Biochemist: We have a 63-residue minibinder against a sigma factor-like helix-turn-helix DNA-binding protein from Acidithiobacillus. How does the starting design sit on it?

Target sequence: MTLIPIKSQTAEPREITMERLYRQGETLAQVGDKFGLTRERVRQILKERGVSKDQGGEALQAARRKEQKERTRQQRRQARQEYLAEWCLQALGCTIDEAVRINGGKPITRQRSCRPNGSAYDKYLGIRNQVLLKNRTAYLSLPDWHQAWVRSGHWEDGPGHGWCLIKIDPQKPWELNNVHVVRAGSWIKRGKS

Starting binder: SPNFSKEQMQALMVIEDLIETLRERGMHEKAARGERILQSAKDKNLPAEEIYARAHEVFALLQ

Here is the predicted structure of the unmutated complex.
């Protein structure tokens, strides 16, 4: 029996410690520094134990970073989706799905398009924003606005194209029982009399 | 229109627009009821607030 270090008789063999550290994410060089070995010697020892490069070291560190980035991306997507859903309820008075249906199945945004051929949804946002900002009063919910146009028979003509939605009694709020669709020329005469 | 205020004339025009909508939909009996409501509001010289109440009565015919 040869005299061997006390560590070999009473402590974990260094090869097991080296494997554990490598599997925890330490590089071959980092393990080597702790045991006074070259990275190549550490690689040989771990290879003899059946430990491949992809079971630890830089590969494990990169996999962990990738996993954390994906988790963070998912959390941000979820937060954005929850924010849009809350905004729809508060601003539009409906769910995202209902707003998308009114928008012809197309995605919605919080910001309106300024394009001349903007959607009915874009027109609703423009009018709602104008009423809120200039008149300091609540406007129709998106579903109520849509219903007012549908009952008029002019939804397919496109809101604001020769027709406009007005209040019946200008002293009462924007509500389904107080709005009516009229020809745009009629609105101009009434508003300017 | 003799003797109607600007506010009364605006409210009467809303009733006229509602009657025209009834006609465009072919609801001729209801449009005739709307015409009677309009004429009664004029004959009684109703204040604008009461003319708007009559406008809501005509609007209800579209339901």
């Amino acid at each position: 029996m040869t005299l061997i270090p006390i560590k070999s008789q009473t402590a974990e063999p260094r090869e097991i410690t080296m494997e554990r550290l490598y599997r925890q994410g330490e590089t071959l060089a980092q393990v080597g520094d702790k045991f006074g070995l070259t990275r190549e010697r550490v690689r040989q020892i771990l290879k003899e134990r059946g430990v491949s490069k992809d079971q630890g070291g830089e590969a494990l560190q990169a996999a962990r970073r990738k996993e954390q980035k994906e988790r963070t991306r998912q959390q941000r997507r979820q937060a954005r989706q929850e924010y849009l859903a809350e905004w729809c309820l508060q601003a539009l008075g409906c769910t995202i799905d209902e707003a998308v249906r009114i928008n012809g199945g197309k995605p919605i945004t919080r910001q309106r398009s300024c394009r001349p051929n903007g959607s009915a949804y874009d027109k609703y946002l423009g009018i709602r924003n104008q009423v809120l900002l200039k008149n300091r009063t609540a406007y129709l919910s998106l579903p109520d606005w849509h219903q007012a146009w549908v009952r008029s028979g002019h939804w397919e003509d496109g809101p604001g194209h020769g027709w406009c939605l007005i209040k019946i009694d200008p002293q009462k709020p924007w509500e389904l029982n107080n709005v009516h669709v009229v020809r745009a020329g009629s609105w101009i005469k009434r508003g300017k009399s | 229109s003799p003797n109607f205020s600007k506010e009364q004339m605006q409210a009467l025009m809303v009733i006229e627009d509602l009657i025209e909508t009834l006609r465009e939909r072919g609801m001729h009996e209801k449009a005739a009821r709307g015409e009677r409501i309009l004429q009664s509001a004029k004959d009684k010289n109703l204040p604008a607030e009461e003319i708007y109440a009559r406008a809501h009565e005509v609007f209800a015919l579209l339901q």

Structural biologist: The structures and binding effects here are all computed, not measured, and may be mistaken. The binder uses two helices. On helix 1, V14 rests against target I168, L18 and T21 meet target H180, and M13 lies along target R190. Binder D17 and E24 form salt bridges with target R190 and R183, while R25 hydrogen-bonds to the backbone of target R151. From helix 3, binder Y52, H56 and F59 gather around target I168 and its surroundings.

Biochemist: What happens with M13D and T21S together?

Structural biologist: The pair is expected to help binding. Methionine only leans on target R190, whereas aspartate adds a salt bridge and a backbone hydrogen bond to it. Serine keeps threonine's hydrogen bond to target H180 but gives up the packing. The new charge pairing may contribute, though neither mutation is tested alone. This variant becomes the parent, the running best on which further mutations are made.

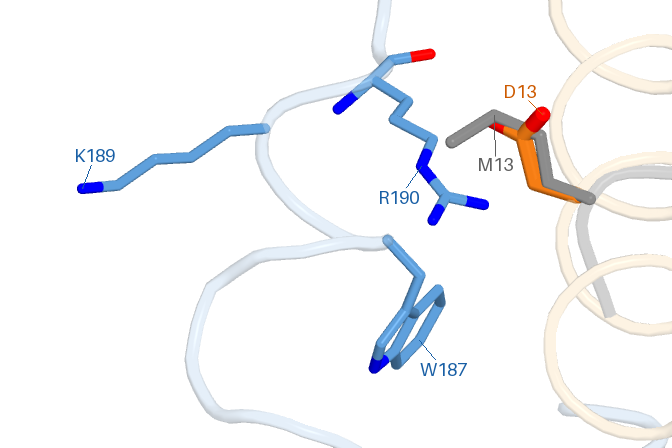
M13D near target W187 and R190, with the old side chain in gray, the new one in orange and target residues in blue. These views use one predicted model apiece and draw its polar contacts as dashes; only those that persist from model to model count as bonds in the text.

Biochemist: What about V14K on helix 1?

Structural biologist: It is predicted to be deleterious. Valine makes a hydrophobic contact with target I168, and with lysine the complex has no reliable placement. A charged side chain probably suits that greasy spot poorly, so V14 stays.

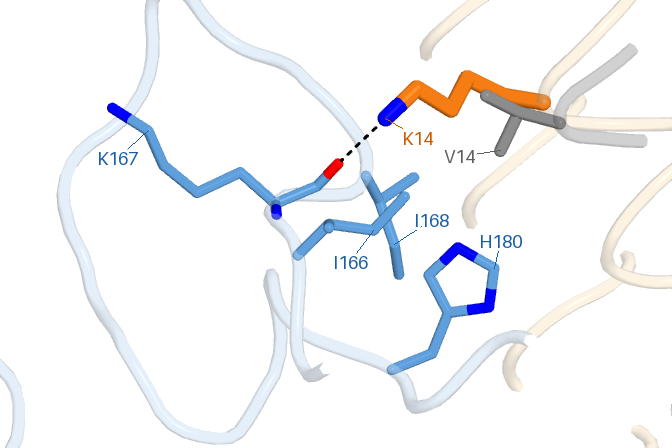
V14K beside target I166, K167, I168 and H180.

Biochemist: And R25F, farther along that helix?

Structural biologist: That is computed to be strongly unfavorable. Arginine donates a hydrogen bond to the backbone of target R151, which a phenyl ring cannot do. The variant's binding position becomes uncertain, perhaps because that polar anchor is gone. The parent keeps R25.

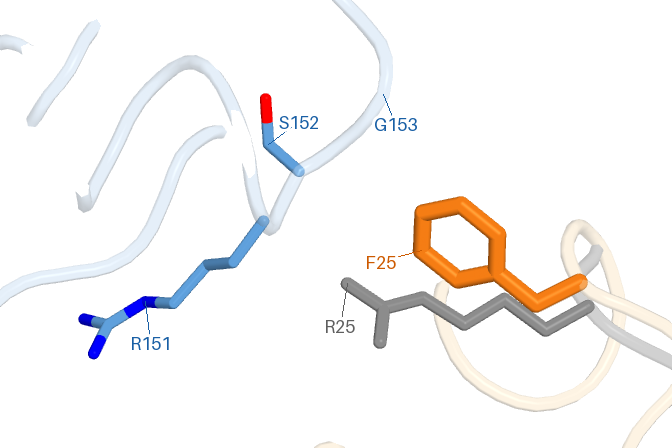
R25F with target R151, S152 and G153.

Biochemist: How does S21I fare?

Structural biologist: It is expected to hurt. Serine's hydrogen bond to target H180 disappears, and isoleucine only grazes H180 and V181. The larger hydrophobic group seems to gain too little packing to replace the hydroxyl, so it is dropped.

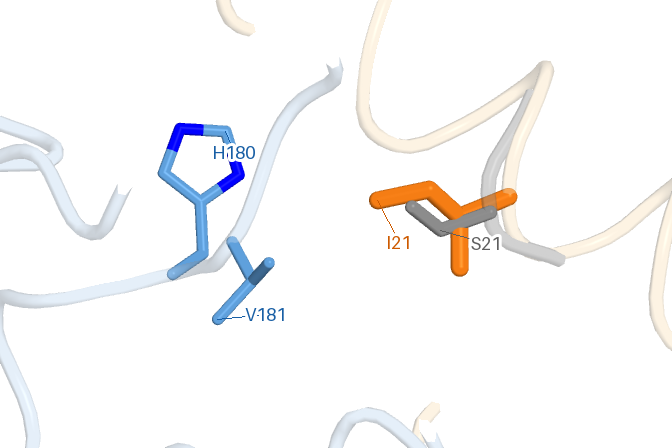
S21I next to target H180 and V181.

Biochemist: And S21G at the same position?

Structural biologist: Glycine is also predicted to be deleterious, and serine stays. There is no side chain left to bond with target H180, and the model cannot settle on a bound arrangement. Glycine tends to loosen helices too, but the missing hydroxyl is what it shares with isoleucine.

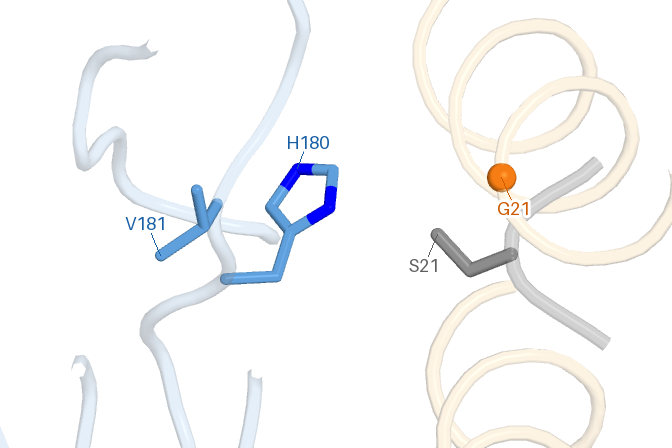
S21G next to target H180 and V181.

Biochemist: What do F4Y and V14I do together?

Structural biologist: They are predicted to be neutral. Binder position 4 lies in a loop and has no persistent target contact with either ring. Isoleucine at 14 sits against target I168 as valine does, so there appears to be room for a slightly larger hydrophobe. The parent is unchanged.

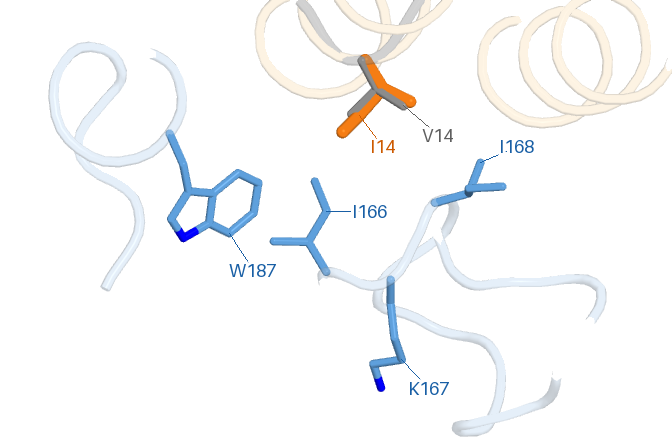
V14I among target I166, K167, I168 and W187.

Biochemist: Suppose V14I is paired with K6E.

Structural biologist: That combination is expected to make little difference, and it is not kept. Binder position 6, early in helix 1, stays clear of lasting target contact with either charge. I14 again meets target I168. Both pairs suggest that isoleucine is tolerated, although it is never tested by itself.

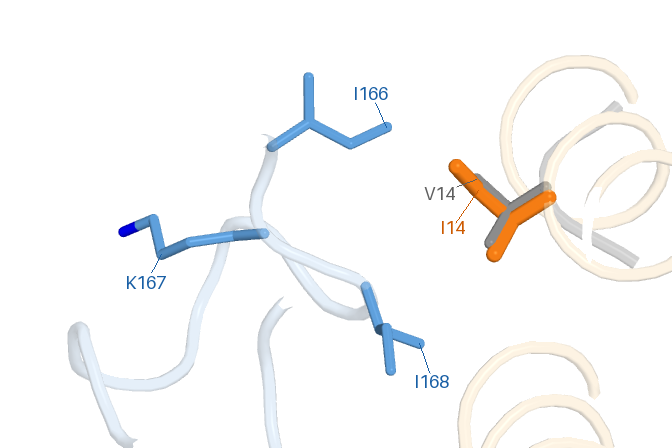
V14I alongside target I166, K167 and I168.

Biochemist: What does D13N do?

Structural biologist: It is computed to be strongly favorable, and it gives us a new parent. Aspartate has a salt bridge, a backbone hydrogen bond and packing with target R190, while asparagine just brushes R190 and W187. Those contacts don't explain the gain. One possibility is that, with binder E16 and D17 nearby, removing a negative charge eases repulsion along the helix.

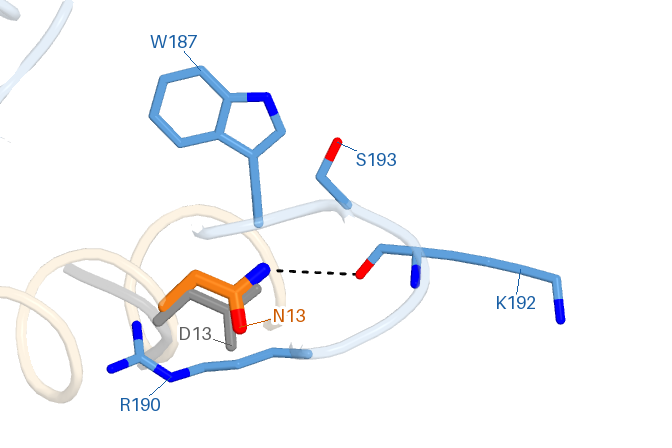
D13N near target W187, R190, K192 and S193.

Biochemist: How about E16G with F59Y?

Structural biologist: Together they are expected to hurt badly. In the parent, E16 on helix 1 forms a salt bridge with target R190, and F59 on helix 3 nestles against target R151, I168 and N177. The variant has no trustworthy docked structure. Glycine removes the charge and may weaken the helix, while tyrosine's hydroxyl may crowd a close fit. Either or both could be responsible, and neither is kept.

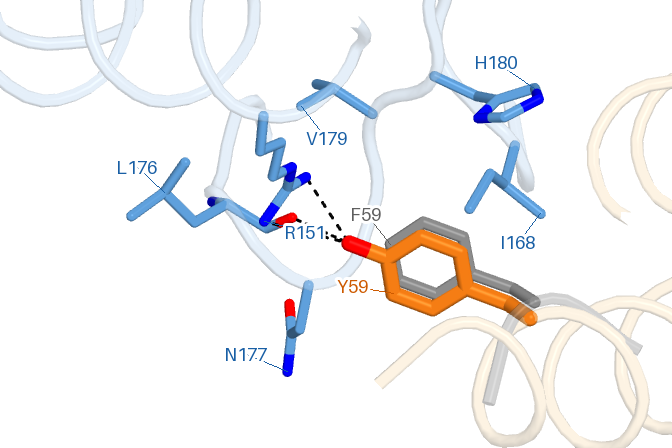
F59Y with target R151, I168, N177 and neighboring residues.

Biochemist: What is the effect of Y52W on helix 3?

Structural biologist: It is predicted to be highly deleterious. Tyrosine lies across the target loop formed by I168, D169 and P170, but with tryptophan the binder's placement is unclear. Being aromatic is apparently not enough, and the wider double ring may fit that loop poorly. Y52 remains.

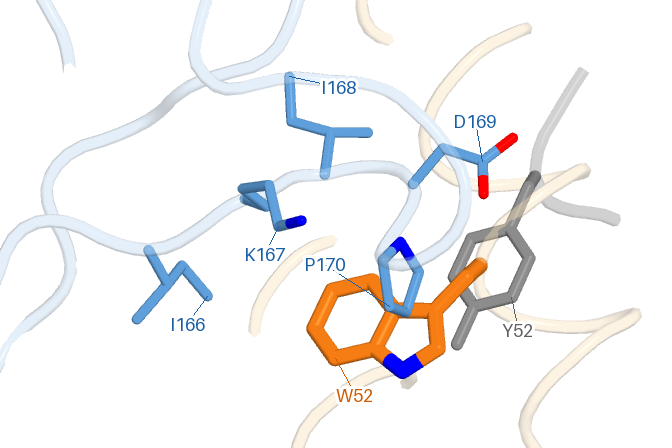
Y52W beside target I168, D169 and P170.

Biochemist: What about Q10R, near the start of helix 1?

Structural biologist: That is expected to help. Glutamine has no consistent contact with the target. Arginine hydrogen-bonds to the backbone of target K167 and I168 and lies against P170 and W187, and binder V14 now reaches W187 as well. Arginine's length and multiple donors probably let it tie these parts of the site together. This variant becomes the parent.

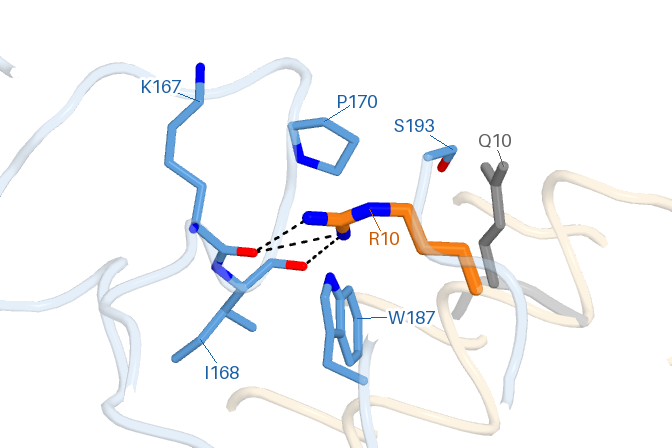
Q10R with target K167, I168, P170 and W187.

Biochemist: How does A55E on helix 3 turn out?

Structural biologist: It is computed to be very unfavorable. Alanine makes only glancing contact with target I168, and glutamate leaves the complex without a dependable pose. A larger, charged group beside that hydrophobic residue is probably hard to accommodate, so it is rejected.

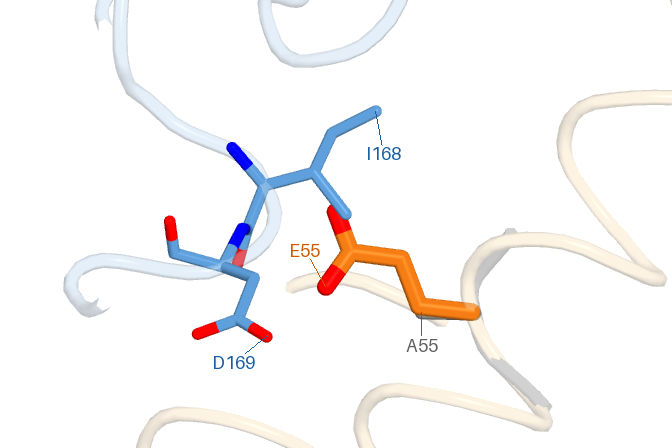
A55E near target I168 and D169, with the variant superimposed on the parent's pose.

Biochemist: And the uncharged A55V?

Structural biologist: Valine is predicted to be strongly deleterious too. It makes fuller contact with target I168, but its neighbors change partners. Binder H56 loses its hydrogen bond and packing with target N178, engaging D169 and K172 instead, and binder F59 loses target R151. Since both replacements do poorly, size looks like the shared problem. Alanine stays, probably because it lets helix 3 sit close.

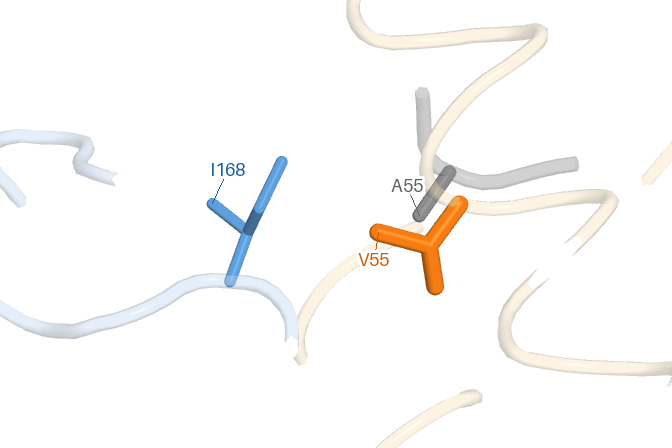
A55V beside target I168.

Biochemist: What happens with S21E?

Structural biologist: It is expected to hurt a great deal. The hydrogen bond to target H180 is lost, and glutamate only skims target S152. Polarity alone doesn't seem sufficient, and the longer, charged side chain may be badly placed to reach the histidine. The parent retains serine.

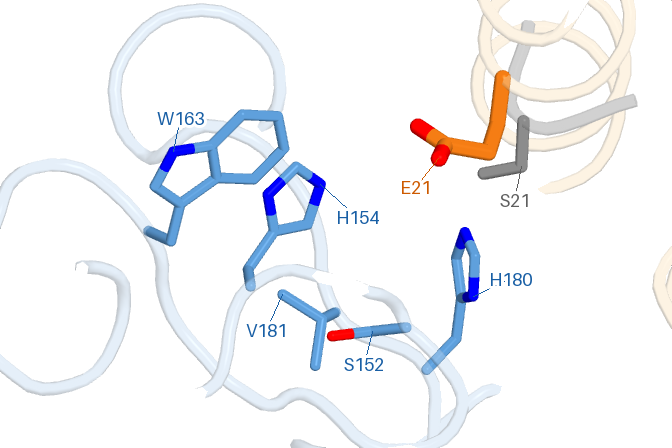
S21E among target S152, H154, W163 and H180.

Biochemist: And R25K?

Structural biologist: It is predicted to be neutral, so the parent stands. Lysine keeps arginine's hydrogen bond to the backbone of target R151. Taken with the phenylalanine result, this suggests that a long, positively charged donor matters more than arginine's particular shape.

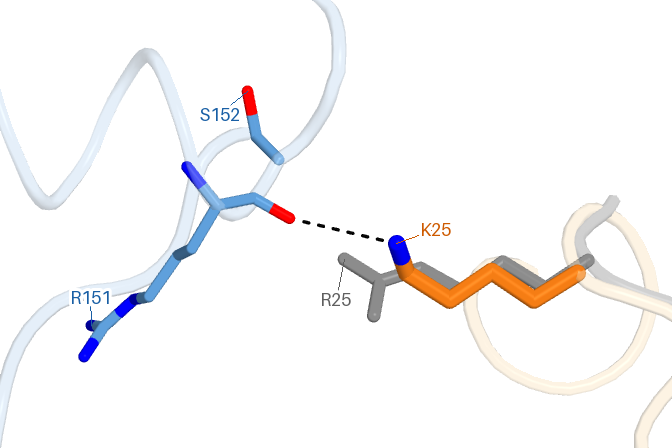
R25K with target R151 and S152.

Biochemist: Which design comes out best overall?

Structural biologist: The one carrying Q10R, M13N and T21S. Its predicted binding is far better than the starting design's, and its interface is modelled with confidence.

Final binder: SPNFSKEQMRALNVIEDLIESLRERGMHEKAARGERILQSAKDKNLPAEEIYARAHEVFALLQ

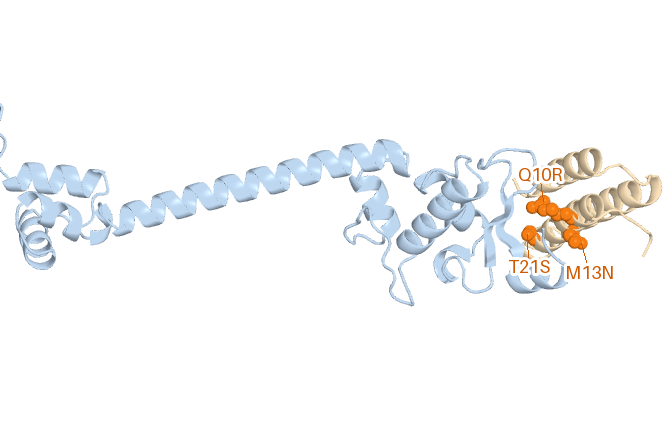
The whole final complex, with the target in pale blue, the binder in pale orange and the side chains changed by Q10R, M13N and T21S as orange spheres.

Biochemist: So what does this target want from a binder?

Structural biologist: The predictions favor a close fit around target I168, with a compact hydrophobe at binder position 14, tyrosine at 52 and a small alanine at 55. Binder H56 and F59 complete that patch, though neither is mutated alone. Around it, they favor arginine at 10 for the target's K167 and I168 backbone, a small hydroxyl at 21 for target H180, and arginine or lysine at 25 for the R151 backbone. At 13, asparagine is preferred to aspartate, despite the lost salt bridge. Binder D17 and E24 pair with target R190 and R183, and L18 rests on H180, but their importance is untested.

The predictions argue against lysine at 14, tryptophan at 52, extra bulk at 55, phenylalanine at 25, losing the hydroxyl at 21, and combining E16G with F59Y.